Mutational analysis of a minibinder against a bacterial Hsp90 ATPase activator homologue

The target is the bacterial Activator of Hsp90 ATPase homologue 1/2-like C-terminal domain-containing protein.

Target sequence: MSEVSDGNSTVSGLEILSTRTFDAPRERVFLAWTDPVHLARWWGPKGFRNTFQEFELRSGGAWRFVMHGPDGVDYRNHSVFLEITEPERIVFDHMSGPHFRVIATFDEAGATVGNTKLTYRMVFETAAACAQVKTFALKANEESFDRLAAELKQMAAG

Starting minibinder sequence: MEQLEKFKKAIEKLEDEEIKKELLSYYEKLKYIVENKKSVAEAEQVLFEAFDYFNKSDIKDFKIYDELIEEMNLLYKAYVVHPNQ

Folding the sequences together gives this model.
């Protein structure tokens, strides 16, 4: 049975909002986002692999990595962390242009103890930048969240 | 124009001649747009293409990489986000 979620993406002029509910407590979801071994396994759309070059998990810390596409194309990424508030929020700036800010929040889902609602906001400086990234981000975010769900299940195995 | 010249100077620090040539071509396109008072949308599209190229390029020197990404984001702010000059 696949993870059932209220995963949905909403686009305003400057923002792409994606949500997904995971069958895991906030602490495990947060660990999957903050342990570079876990993060490298699930980050990115289907078929991508990651090589982390720098991962300083602190305000002002650099996150540099290469996403290796299934077609052999490498995409270099540089982000800077702004806020890490365990277990509820991570904020970082995507610097490898065009610039956008990511705000990830992790809330307990409804009345169900042990489930987490991820709210993933990508905030752009212009509507055109938002529209440009939208052409691939909606599918890519859903695929990344599928991979996160799989990672969370593996972390619970045992 | 000062921001454009800083971008050019940063590009010229690159050792990889193909990356340098390609980024200089984006510099020239932006310069033409700015000097001829073309639209913000035209500047933005050129910058999107420049960012796409940059993100796929293998720039090994992180100091030069950081300078280039900073300059490109400053161009974006100056000519696209806050174009009132």
């Amino acid at each position: 049975m696949s993870e059932v979620s209220d995963g949905n993406s909403t686009v305003s002029g400057l923002e792409i909002l994606s949500t997904r509910t995971f069958d895991a407590p906030r602490e495990r979801v947060f660990l999957a986002w903050t342990d570079p071994v876990h993060l490298a396994r699930w980050w990115g759309p289907k078929g991508f692999r990651n090589t982390f070059q720098e991962f300083e998990l602190r305000s002002g810390g650099a996150w540099r990595f290469v996403m290796h596409g299934p077609d052999g194309v490498d995409y270099r990424n540089h982000s800077v962390f702004l806020e890490i508030t365990e277990p509820e929020r991570i904020v970082f700036d995507h610097m490898s242009g065009p610039h956008f800010r990511v705000i990830a929040t992790f809330d307990e889902a409804g009345a169900t103890v042990g489930n987490t609602k991820l709210t993933y906001r990508m905030v752009f400086e212009t509507a055109a930048a938002c529209a440009q990234v939208k052409t691939f981000a909606l599918k890519a975010n859903e695929e990344s969240f599928d991979r996160l769900a799989a990672e969370l299940k593996q972390m619970a195995a045992g | 124009m000062e921001q454009l010249e800083k971008f050019k100077k940063a590009i010229e620090k690159l050792e990889d001649e193909e990356i340098k040539k390609e980024l200089l071509s984006y510099y020239e396109k932006l310069k033409y747009i700015v000097e001829n008072k073309k639209s913000v949308a035209e500047a933005e599209q050129v910058l999107f293409e420049a960012f796409d190229y940059f993100n796929k390029s293998d720039i090994k020197d992180f100091k030069i990489y950081d300078e280039l990404i900073e300059e490109m984001n400053l161009l974006y702010k100056a000519y696209v986000v806050h174009p009132n000059q």

All structures and effects described here are computational predictions, not experimental measurements.

The first step introduces F48V into binder helix 3, where the phenylalanine rests against target P98, A128, A129 and Q132. Predicted binding is greatly reduced. The valine only grazes target Q132, and the hydrogen bond from binder E44 to target T126 is lost. A short, branched side chain probably cannot reach across this largely nonpolar patch.

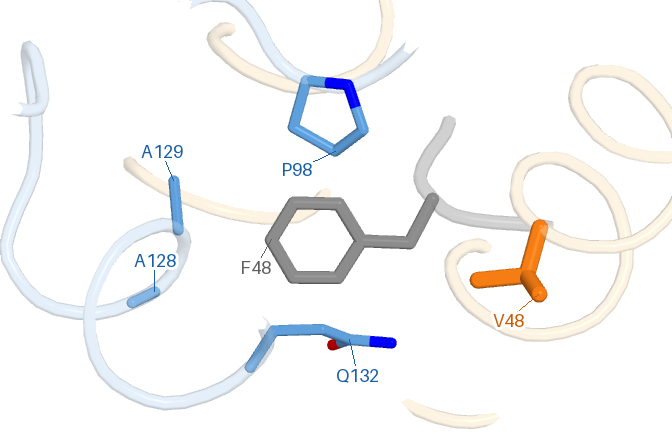
Binder mutation F48V with target P98, A128, A129 and Q132; close-ups show the old side chain in gray, the new one in orange and target residues in blue. Dashes in these pictures mark polar contacts in a single prediction; the text goes by what most predictions agree on, which may be fewer bonds.

F48Q replaces the same ring, on the same patch, with a flexible amide. The variant scores below the parent sequence. Glutamine contacts and hydrogen bonds to target Q132 but leaves P98, A128 and A129, suggesting that a polar bond does not repay the lost nonpolar packing.

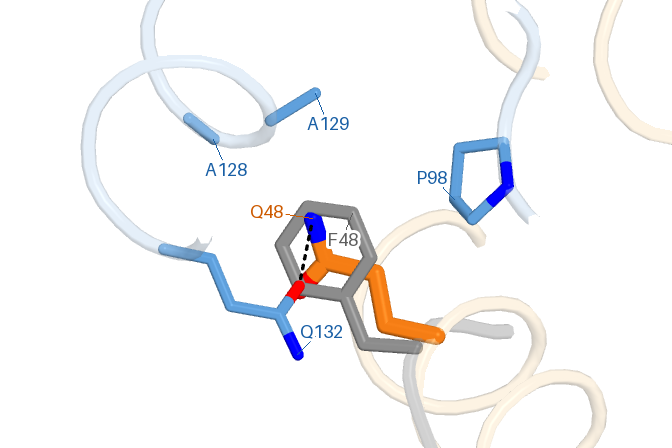
Binder mutation F48Q with target P98, A128, A129 and Q132.

In binder helix 4, V81R changes a valine that lies against target E125. The mutation is predicted to be deleterious. Although arginine could in principle pair with that glutamate, it makes no stable contact with the target. It probably gives up the valine's packing for nothing in return.

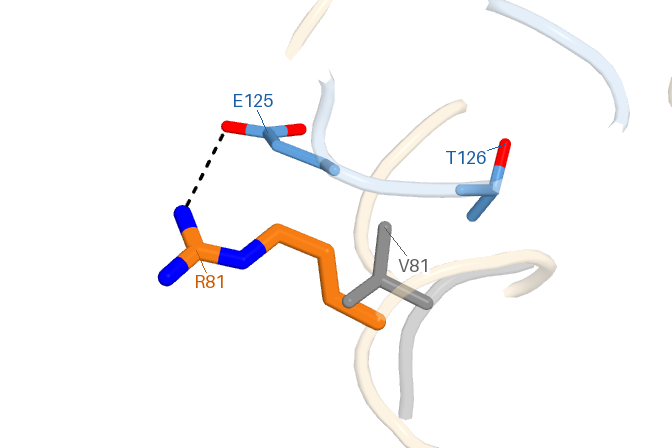
Binder mutation V81R with target E125 and T126.

F51I alters the helix 3 ring that covers G97 and P98 in a target loop. This variant is expected to be a much weaker binder. No reliable bound arrangement is predicted, so the new contacts cannot be described. Glycine and proline offer a good surface for a flat ring, which a branched aliphatic side chain may match poorly.

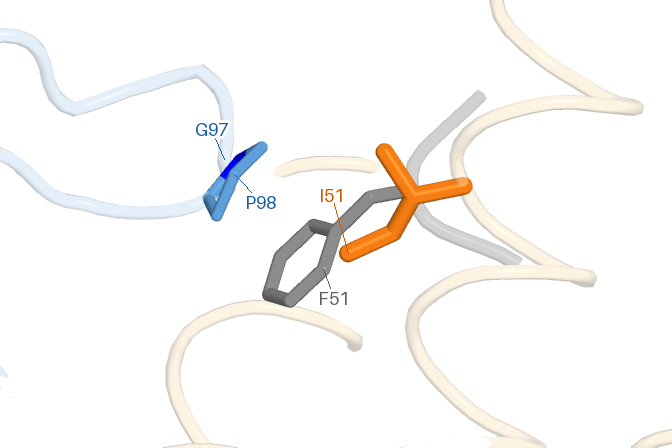
Binder mutation F51I with target G97 and P98.

The next step, F62W, enlarges a helix 4 residue that sits on the target strand residues Q53 and R64. Predicted binding is improved, and F62W enters the parent sequence. Tryptophan keeps those contacts and extends to target R76 and N77. Binder I59 and Y65 also gain hydrogen bonds to target R76, while binder N55 loses its hold on target S96. The benefit could come from the broader ring or from these neighboring adjustments.

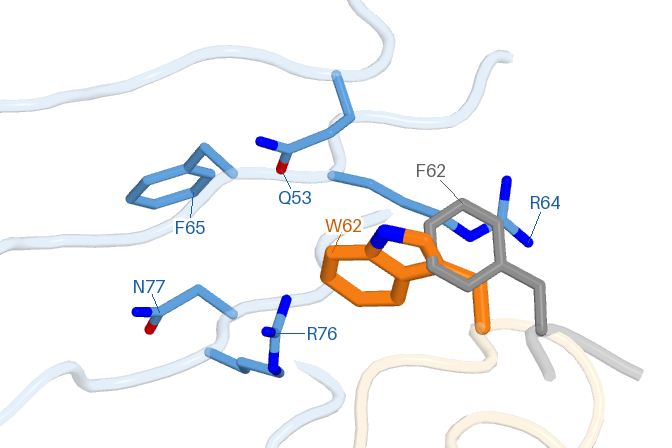
Binder mutation F62W with target Q53, R64, R76 and N77.

W62R puts a positive charge in place of the tryptophan spanning target Q53, R64, R76 and N77. The mutation is predicted to be roughly neutral, and W62 is retained. Arginine forms a salt bridge with target E54 and lies against target R64, despite their like charges. The salt bridge and restored contacts between binder N55 and target S96 may offset the loss of the ring.

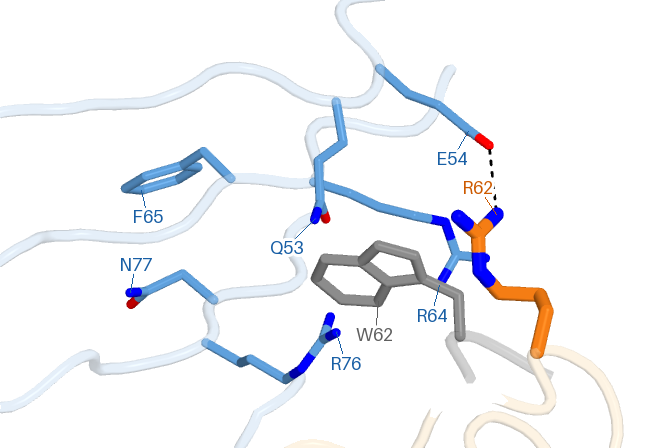
Binder mutation W62R with target Q53, E54, R64, R76 and N77.

N73Q lengthens a helix 4 amide that hydrogen bonds to the backbone of target M95. The variant is expected to be a stronger binder, and the parent sequence becomes F62W+N73Q. Glutamine bonds to the backbones of both target M95 and G97 and rests against M95. Elsewhere, binder Y76 gains contact with target P98, and binder N55 trades its bond to target G97 for one to S96. The extra methylene plausibly places the amide better along this loop.

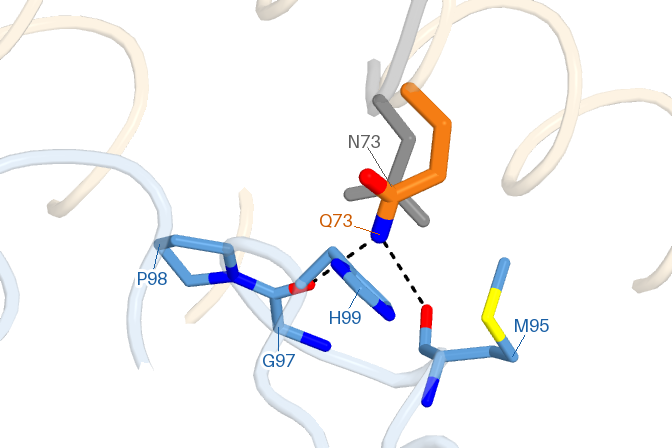
Binder mutation N73Q with target M95, G97, P98 and H99.

Q73H substitutes an imidazole for the amide bonded to the backbone of target M95 and G97. Predicted binding is reduced. Histidine keeps the same partners, so its own contacts do not explain the result. Binder I69 loses contact with target M95, and binder Y76 shifts from target P98 and E125 toward T126, which hints that the stiffer side chain disturbs its neighbors.

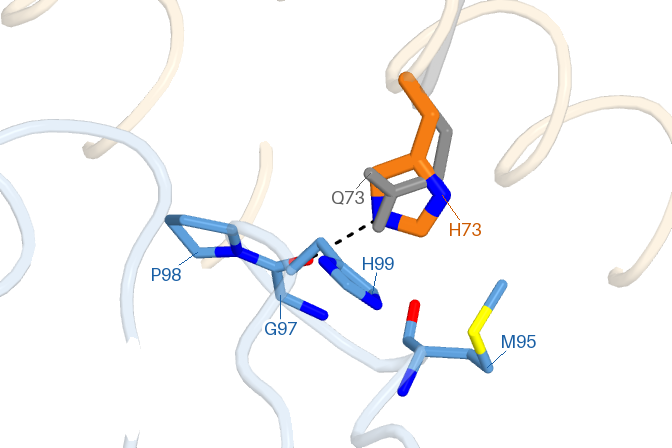
Binder mutation Q73H with target M95, G97, P98 and H99.

F48H places a smaller, polar ring where phenylalanine meets target P98, A128, A129 and Q132. The result scores below the parent sequence. Histidine retains most of this footprint and adds a hydrogen bond to target Q132, but no longer reaches A128. Together with the valine and glutamine variants, this suggests that the patch rewards size and hydrophobicity over hydrogen bonding.

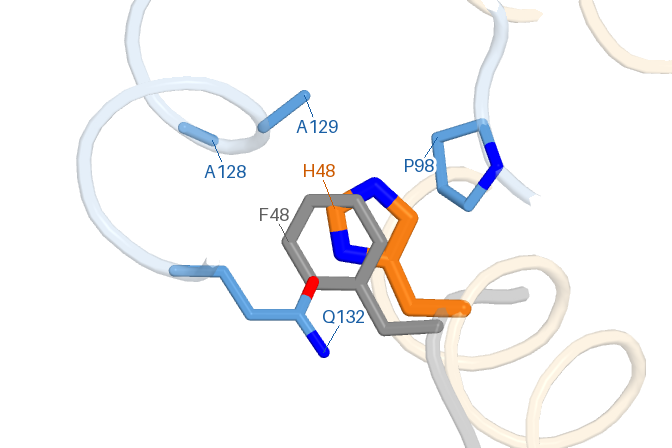
Binder mutation F48H with target P98, A128, A129 and Q132.

Y76F removes the hydroxyl from a helix 4 tyrosine that hydrogen bonds to target T126 and contacts target P98 and E125. A weaker binder is expected. The phenylalanine lies against T126, without the hydrogen bond or the other contacts. The hydroxyl thus appears both to supply a polar interaction and to position the ring.

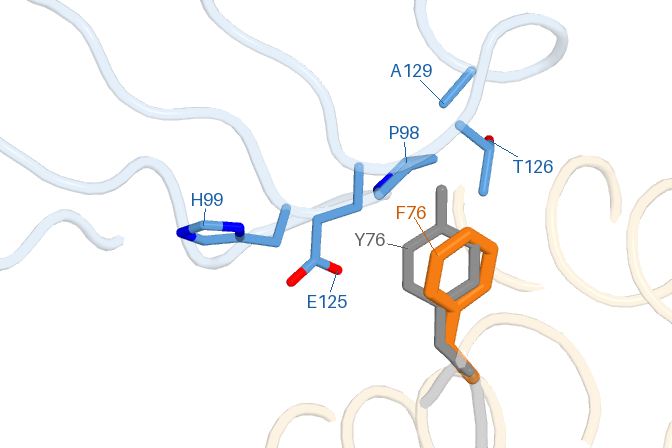
Binder mutation Y76F with target P98, E125 and T126.

Also in helix 4, I69H replaces an isoleucine seated against target M95 and S96. The mutation is predicted to be strongly deleterious. Histidine contacts target H78 and M95, with hydrogen bonds to H78 and the M95 backbone, but it leaves S96, and binder Y76 loses its packing against target P98 and E125. The cost of burying a polar ring of a different shape may outweigh the new bonds.

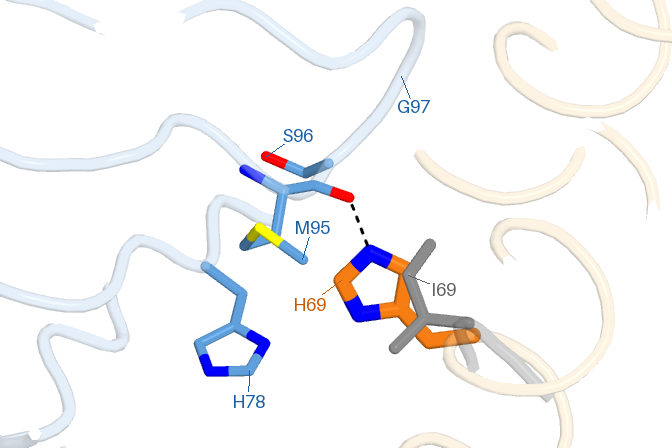
Binder mutation I69H with target H78, M95, S96 and G97.

D58Y falls in the loop between binder helices 3 and 4, where the aspartate now only brushes target R76. Predicted binding is reduced. Tyrosine does settle against R76, and binder W62 gains a hydrogen bond to target Q53, while binder I69 loses contact with target M95. These changes do not clearly explain the outcome, although removing a negative charge near the arginine may contribute.

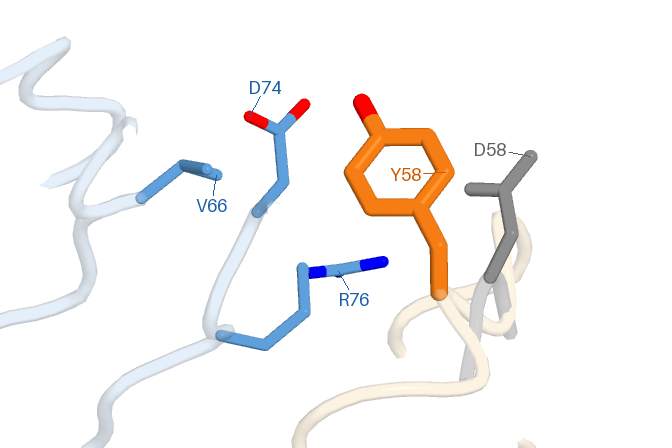
Binder mutation D58Y with target V66, D74 and R76.

Y65F takes the hydroxyl from a helix 4 tyrosine that leans on target H78. The variant scores above the parent sequence and replaces it, giving F62W+Y65F+N73Q. The ring now lies against target R76 and S96, binder D66 gains a hydrogen bond to target H78, and binder W62 adds contacts with target F65 and N77. Losing the hydroxyl may let the ring seat differently and leave H78 available to the aspartate.

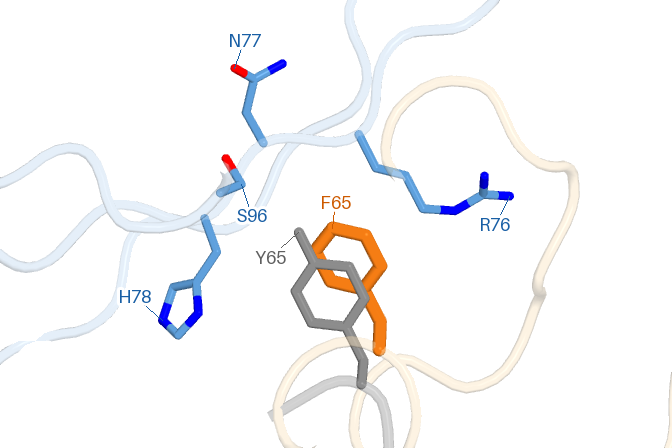
Binder mutation Y65F with target R76, N77, H78 and S96.

Q73L exchanges the glutamine, which in this parent sequence touches target H99 and bonds to the M95 and G97 backbone, for a nonpolar residue. The change is predicted to be deleterious. Leucine contacts target M95 and H99, but its side chain cannot form hydrogen bonds. Packing alone seems a poor substitute beside these polar backbone groups.

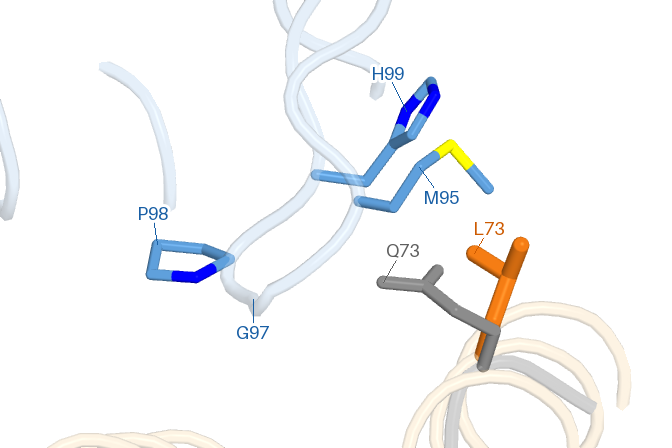
Binder mutation Q73L with target M95, G97, P98 and H99.

F51Y adds a hydroxyl to the binder ring lying over target S96, G97 and P98. This variant is expected to be a weaker binder. Tyrosine touches the same residues, so the local contacts offer no explanation. Binder W62 loses target F65 and N77, and binder F65 loses target S96, possibly because accommodating the hydroxyl shifts the binder.

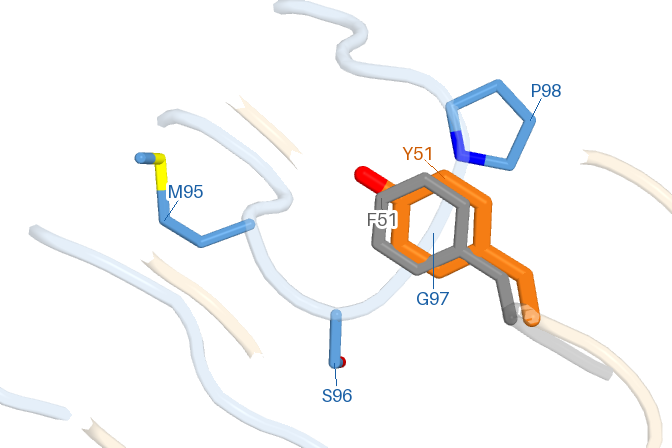
Binder mutation F51Y with target M95, S96, G97 and P98.

N55L changes a helix 3 asparagine that contacts target S96, hydrogen bonds to its backbone and shares a main-chain hydrogen bond with target R76. The variant scores far below the parent sequence. Leucine preserves the main-chain bond and the packing but not the bond to S96, and binder E44, F51 and W62 each lose some contact. The amide probably helps anchor helix 3 to the target loop in a way that a similarly sized hydrocarbon cannot.

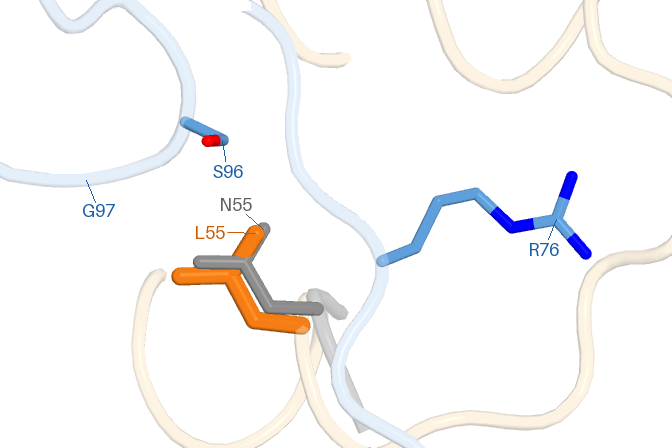
Binder mutation N55L with target R76, S96 and G97.

W62E introduces a negative charge where tryptophan covers target Q53, R64, F65, R76 and N77. Predicted binding is essentially unchanged, and W62 stays. Glutamate makes only marginal contact with target R76, so the contacts do not account for this tolerance, though attraction to the nearby target arginines may compensate. Since either charge can stand in for tryptophan, its broad packing appears dispensable.

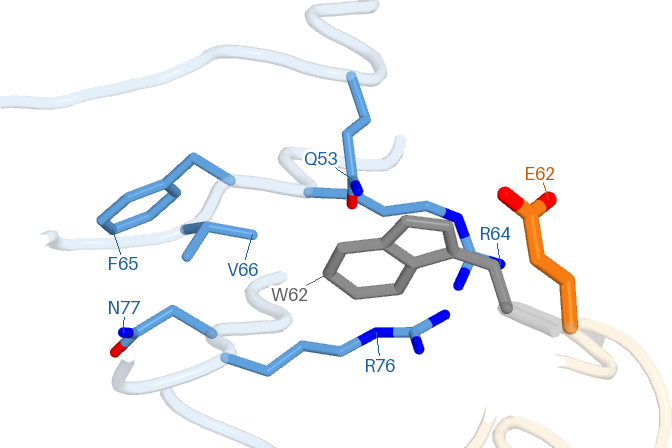
Binder mutation W62E with target Q53, R64, F65, R76 and N77.

The best design overall is F62W+Y65F+N73Q. It is expected to be a much stronger binder than the starting design, and its interface is predicted with confidence.

Final sequence: MEQLEKFKKAIEKLEDEEIKKELLSYYEKLKYIVENKKSVAEAEQVLFEAFDYFNKSDIKDWKIFDELIEEMQLLYKAYVVHPNQ

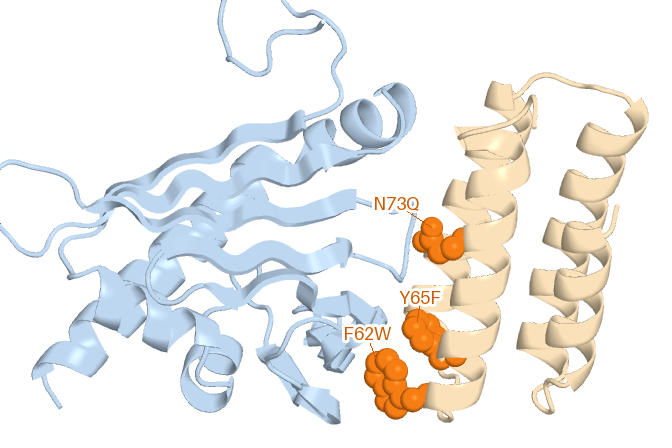
The final complex, with the target in pale blue, the binder in pale orange and the side chains changed by F62W+Y65F+N73Q as orange spheres.

The predictions favor a binder that surrounds the target loop from M95 to H99 with nonpolar side chains while hydrogen bonding to its backbone through amides. On binder helix 3, this means phenylalanine at 48 against target P98 and the helix bearing A128, A129 and Q132, phenylalanine at 51 over target G97 and P98, and asparagine at 55 bonded to target S96. On helix 4, the preferred residues are phenylalanine at 65 and isoleucine at 69 beside target S96, glutamine at 73 for the backbone of target M95 and G97, and tyrosine at 76 for target T126. Binder position 62 is more permissive: tryptophan is favored over phenylalanine, but arginine and glutamate do about as well as tryptophan. Salt bridges from binder D66 to target R64 and binder K77 to target E125 appear in both the starting and final models, though their contribution is untested.

The predictions disfavor smaller or more polar residues at binder position 48, isoleucine or tyrosine at 51, leucine in place of the amide at 55 or 73, histidine at 69 or 73, and loss of the hydroxyl at 76. They also favor keeping binder D58 over tyrosine and V81 over arginine. The largest predicted losses arise at positions 48, 51, 55 and 69, and at 48 and 69 a new hydrogen bond does not make up for replacing a well-fitted hydrophobic side chain.